The target is a Mov34/MPN/PAD-1 family protein from Ilumatobacter: MIEISRDAYNQIIGEALDEYPLEMCGLLVGPSPDRAPEFHATRNDDASARVYTVNPKDFMRIDMAADERGWEINGVVHSHTHSEPYPSATDVAAAVGPHWHYVIVSLKRQAPEVRSYRIADGEIIEEQIAVL

The starting minibinder is: MSRKERLFERLKFFFKLFRNQLKQIGEEYEKAVENGDGNSEEIKKVKRRLIELLELFEEYLERFEKRIKRFLKR

The predicted pose of the binder on its target:
């Protein structure tokens, strides 16, 4: 389970809608591994409706700022503009380990659908999102 | 141990971003060479982007080293 603040959850959906028809991406930041009071939008270096790459300068800025206050990046968020809220083969290949949360916003349907996953050794496990 | 693992997961993520950028730069270089213009503005732009990426990677590694040293001293 990941706990996401109401503000961060709303920002995730808002950013996904703002970037449509391109994929949005960003980072979850929090004081502990499974809490994310903050979402930080990042540039998508692919500028694509089908793939994303977090801009490395944005990543470094967010990572360093989090470290300075004793927080850490604990997840990555991206949108799917035309597919289900489920990790693609590309998403699985890009995963870095079991501790991060992989949040996907699907805009395939009228209402945005948000899901969260853990990805380890190619295995995909859905987890609950608690919006606080 | 778990905190150390999470620190290295962040390093792995940055390295994947760096590798993707290198791949894109390589593709842009190949396209610029296909135009047959060895000193085109396109090639100058690609070289500048590569230098900036290498500088960013170096800065990240320097800061990562400081973080790992702090972690080991705790």

Every structure and outcome here is a computed prediction, not an experimental measurement.

The first mutant carries R6F, L17I and E59A. Binder Arg6 forms a salt bridge with target Glu72, Leu17 rests on target Val54, Pro56 and Phe59, and Glu59 meets target Met60. Does the mutant retain less affinity than the starting design?

Yes, it is predicted to retain less. Ile17 keeps the same partners and Ala59 only grazes the methionine. Phe6 reaches target Trp100 but gives up the salt bridge, a plausible cost.

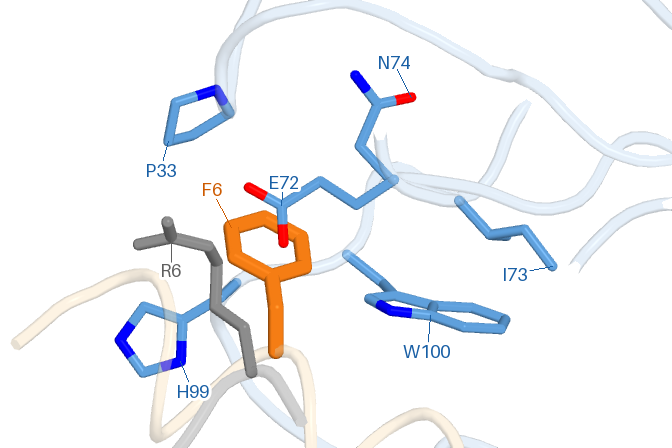
R6F near target Glu72 and Trp100, with the old side chain gray, the new orange and target residues blue. Each close-up shows one of several predicted models, with close polar atoms joined by dashes; some don't hold up in repeat predictions, and the text doesn't count them.

Binder Lys12 hydrogen-bonds to the backbone of target Val96, Gln24 bonds to target Asp46, and Leu56 lies against target Pro56, Lys57 and Met60. What is your call on K12R, Q24L and L56V: keep, cut or indifferent?

Keep; predicted binding improves, making this the best design so far. Arg12 and Val56 preserve their contacts, while Leu24 trades the hydrogen bond for packing against target Asp45. That may help, though no change is isolated.

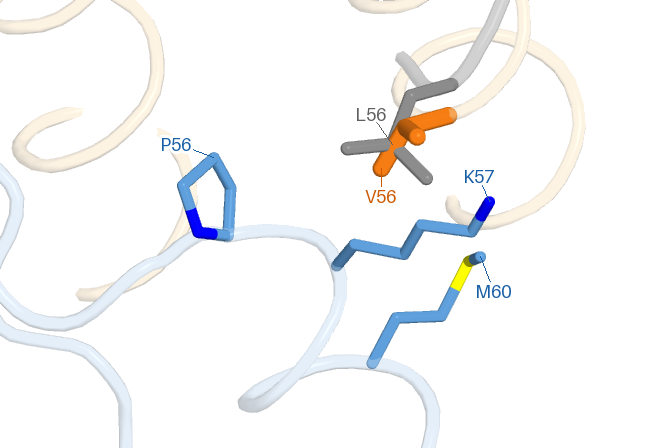
L56V beside target Pro56, Lys57 and Met60.

Binder Arg6 pairs with target Glu72, Arg10 with target Asp63 and Glu72, and Phe14 covers target Pro56 and Phe59. How do R6S, R10K and F14G alter recognition?

Modelled recognition worsens. Of those salt bridges, only the one from Lys10 to target Glu72 remains, and Gly14 offers almost no packing. Both losses probably matter.

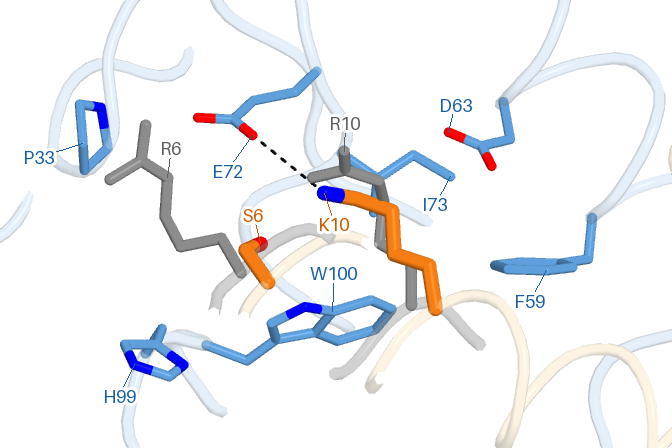
R10K and R6S near target Asp63 and Glu72.

Consider E9L, V56I and Y60F. Binder Glu9 hydrogen-bonds to target His99 and Tyr60 to target Asp63, while Val56 and Tyr60 touch target Met60. True or false: this mutant binds about as well as the best design so far?

False; predicted binding is far worse. Leu9 and Phe60 lose those hydrogen bonds and packing against the methionine fades, probably weakening both helices' grip.

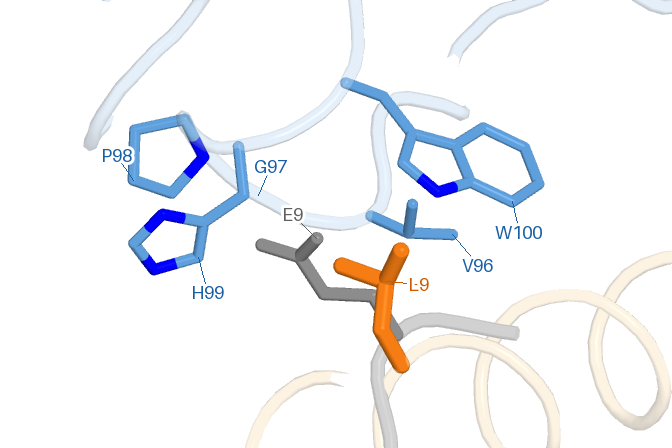
E9L near target Val96, His99 and Trp100.

Binder Leu17 sits against target Val54, Pro56 and Phe59, and Tyr60 bonds to target Asp63. Do L17F and Y60F enhance binding?

No, they greatly reduce it in the model. No reliable pose emerges, so contacts cannot explain why. Crowding by Phe17 and loss of the tyrosine hydroxyl are possibilities.

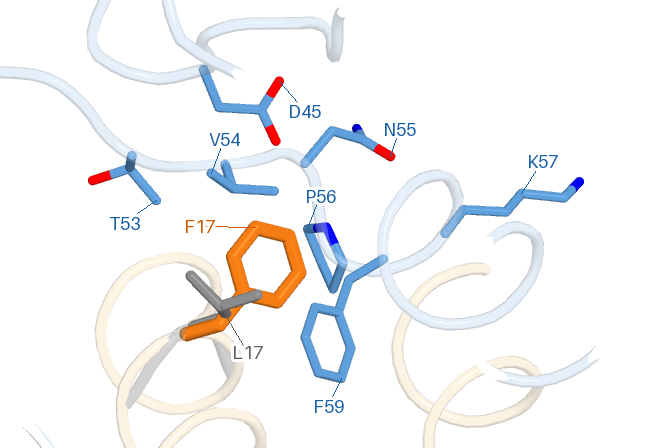
L17F, overlaid on the earlier pose, near target Val54, Pro56 and Phe59.

Take E9T, R12I and F13L. Binder Glu9 bonds to target His99, Arg12 to the backbone of target Val96, and Phe13 nestles among target Val54, Phe59, Val96 and Trp100. Does this mutant retain less affinity?

Yes, far less is predicted. Thr9 loses its hydrogen bonds, Ile12 makes no lasting contact, and Leu13 misses target Val54. Polar anchoring and hydrophobic filling seem to suffer together.

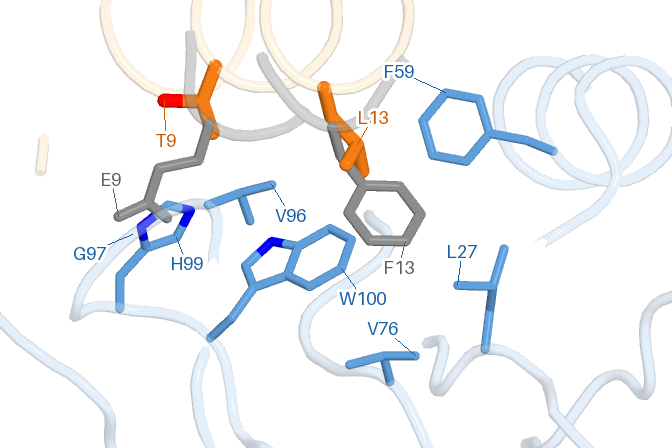
F13L and E9T near target Phe59, Val96 and His99.

Binder Gln21 hydrogen-bonds to target Asp45, and Glu59 leans on target Met60. Are Q21T and E59I a keep, a cut or indifferent?

Keep; computed binding improves, and both carry forward. Thr21 preserves the bond, while Ile59 gives the methionine a nonpolar neighbour, plausibly a better match. Binder Glu52 also gains a salt bridge with target Lys57.

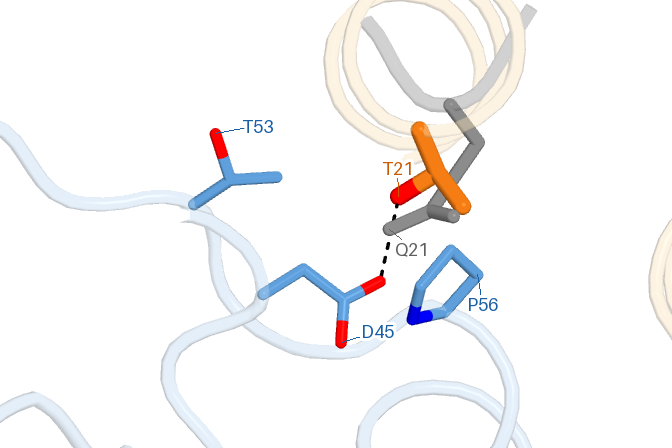
Q21T beside target Asp45 and Pro56.

Binder Arg6, Glu52 and Arg63 form salt bridges with target Glu72, Lys57 and Asp67, respectively. How do R6E, E52D and R63S alter recognition?

Predicted recognition worsens sharply. Those bridges vanish, and Glu6 puts a negative charge near target Glu72, probably adding repulsion.

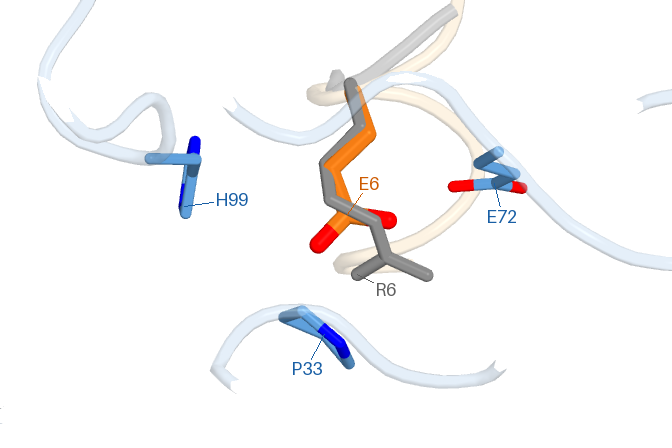
R6E near target Pro33, Glu72 and His99.

Binder Leu17 contacts target Val54, Pro56 and Phe59, while Arg63 meets target Met64 and Asp67. True or false: L17A and R63N leave binding about equal?

False; the mutant is predicted to bind better and becomes the best design so far. Ala17 only skims the target, and Asn63 keeps the methionine contact without the salt bridge. Binder Phe14 now reaches target Pro56, hinting at better seating, but the contacts do not clearly explain the gain.

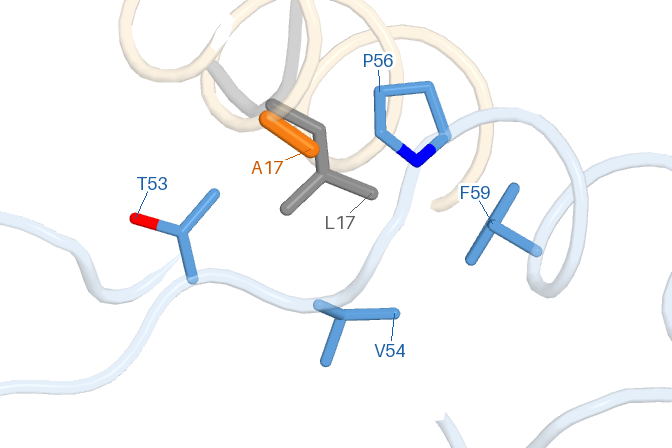
L17A near target Val54, Pro56 and Phe59.

Binder Glu9 hydrogen-bonds to target His99, and Arg12 to the backbone of target Val96. Do E9Y and R12M enhance binding?

No, modelled binding is essentially unaltered, so neither is kept. Tyr9 lies along target Val96 through His99, and Met12 touches the valine. Packing may offset the lost hydrogen bonds.

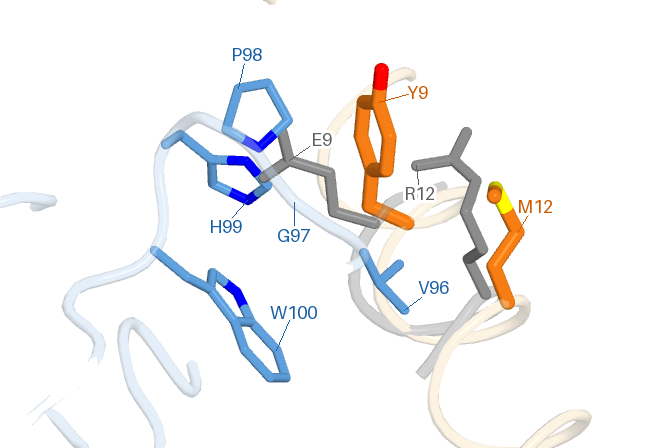
E9Y and R12M along target Val96 through Trp100.

Now take E9I and K16M. Binder Glu9 bonds to target His99, and Lys16 to the backbone of target Ala93, Ala94 and Ala95. Does this mutant retain less affinity?

No, predicted affinity is about the same, and the best design so far stands. Both new side chains touch target Val96, perhaps replacing hydrogen bonding with hydrophobic contact.

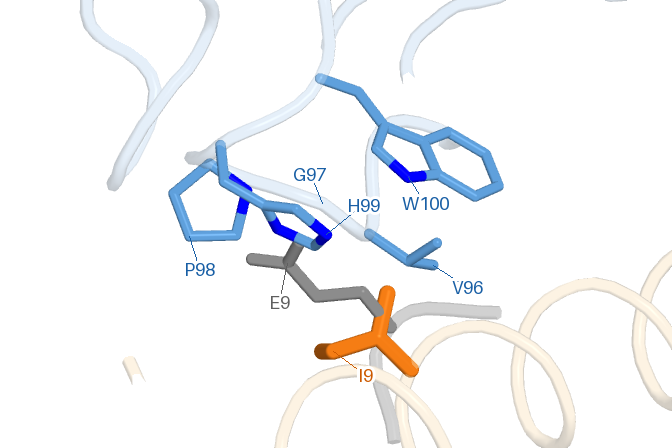
E9I near target Val96 and His99.

Binder Glu5 touches target His99, Arg10 bridges target Asp63 and Glu72, and Lys16 bonds to the backbone of target Ala93 through Ala95. What is your call on E5R, R10S and K16Q?

Cut; expected binding worsens. Arg5 keeps its contact and Gln16 still bonds to target Ala94, but Ser10 forms no salt bridges, the likeliest cost.

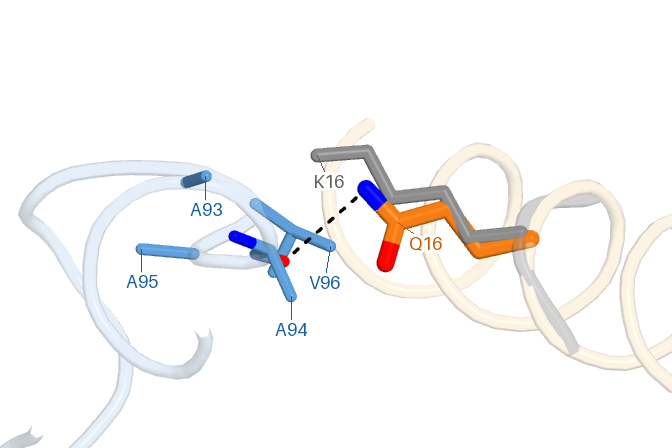
K16Q beside target Ala93 through Val96.

Binder Ala17 brushes target Thr53, Val54 and Pro56, Leu24 rests on target Asp45 and Asp46, and Arg67 pairs with target Asp63 and Asp67. How do A17P, L24I and R67D alter recognition?

Computed recognition becomes far worse. Pro17 and Ile24 keep similar contacts, but the new aspartate faces target Asp67. Repulsion is a likely cause, and proline may also disturb the binder's first helix.

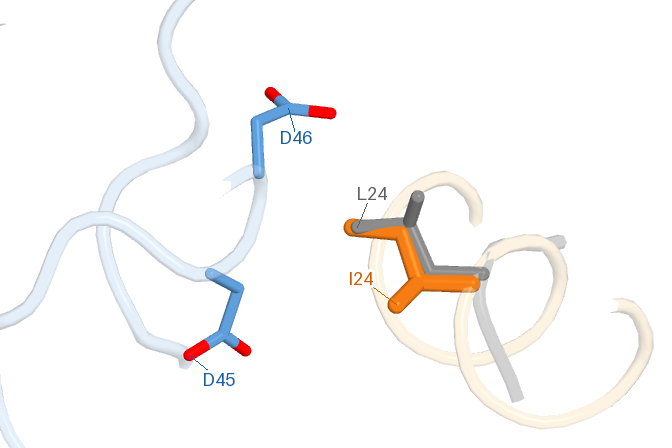
L24I beside target Asp45 and Asp46.

Binder Glu9 bonds to target His99, Arg10 pairs with target Asp63 and Glu72, and Val56 touches target Pro56, Lys57 and Met60. True or false: E9V, R10F and V56Q leave binding about equal?

False; predicted binding is far worse. With no dependable pose to inspect, losing the charge of Arg10 is only a suspected cause.

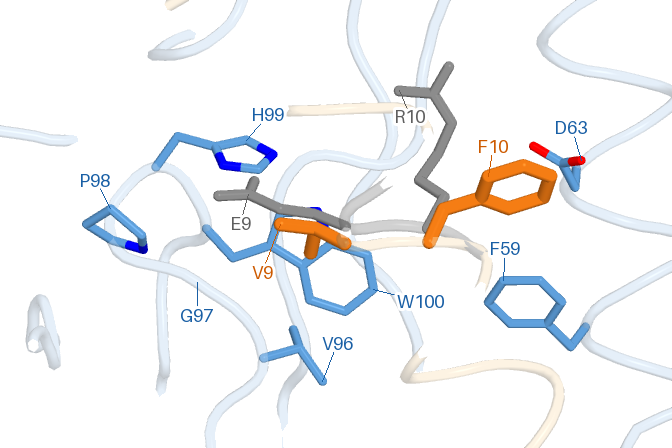
E9V and R10F near target Asp63, His99 and Trp100.

Binder Met1 has no lasting target contact, while Leu24 lies against target Asp45 and Asp46. Do M1N and L24N enhance binding?

No, predicted binding is much the same, and neither is adopted. Asn1 stays unengaged, while Asn24 hydrogen-bonds to target Asp46 and the Asp45 backbone, apparently an even trade for packing.

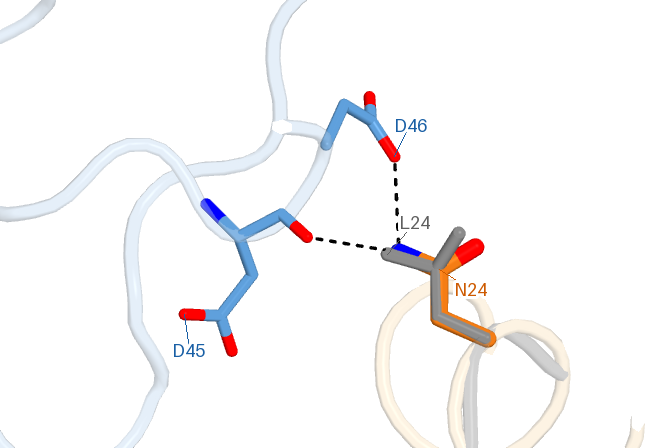
L24N beside target Asp45 and Asp46.

Consider E9Y and D37L. Binder Glu9 bonds to target His99, whereas binder Asp37, in a loop, has no steady target partner. Does this mutant retain less affinity?

No, computed affinity holds roughly level, leaving the best design so far in place. Leu37 remains out of contact, and Tyr9 again lines target Val96 through His99, suggesting that its ring compensates for the lost bonds.

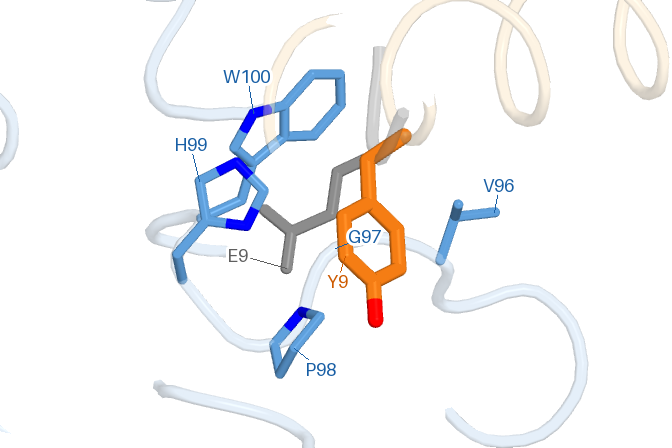
E9Y along target Val96 through Trp100.

Binder Arg6 pairs with target Glu72, Arg10 with target Asp63 and Glu72, and Glu52 with target Lys57. For R6Q, R10T and E52F, is it keep, cut or indifferent?

Cut; modelled binding falls steeply. Gln6 touches target Pro33 and Asn74, Thr10 meets target Phe59, and Phe52 finds no steady partner. The missing salt bridges probably explain the drop.

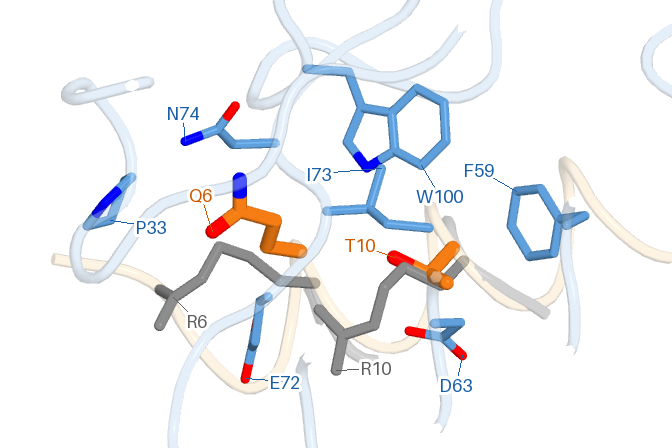
R10T and R6Q near target Phe59, Asp63 and Glu72.

The best design overall combines K12R, L17A, Q21T, Q24L, L56V, E59I and R63N, and is predicted to bind far better than the start: MSRKERLFERLRFFFKAFRNTLKLIGEEYEKAVENGDGNSEEIKKVKRRLIELLEVFEIYLENFEKRIKRFLKR

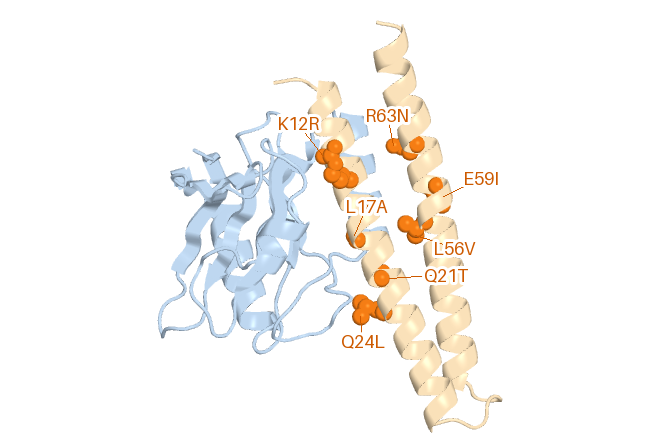
The final complex, with the target pale blue, the binder pale orange and changed side chains as orange spheres.

The predictions favor a hydrophobic centre flanked by complementary charges. Aromatic binder residues Phe13 and Phe14 cover the patch around target Phe59, Val56 and Ile59 offer nonpolar surface to target Met60, and Tyr60 both packs and hydrogen-bonds to target Asp63. Binder arginines at 6, 10, 67 and 70 meet the acidic set of target Asp63, Asp67 and Glu72, while Glu52 pairs with target Lys57. Binder Thr21 adds a hydrogen bond to target Asp45.

Binder positions 9, 12 and 16 hydrogen-bond along target Ala93 through His99, although some combinations that pack instead do about as well. Binder position 24 accepts leucine or asparagine, and alanine suffices at 17. Because the changes come in groups, individual preferences remain inferences. Still, the predictions disfavor mutants that remove Arg6 or Arg10, place acids opposite the target's acids, shrink Phe13 or Phe14, drop the Tyr60 hydroxyl, or put phenylalanine or proline at binder position 17.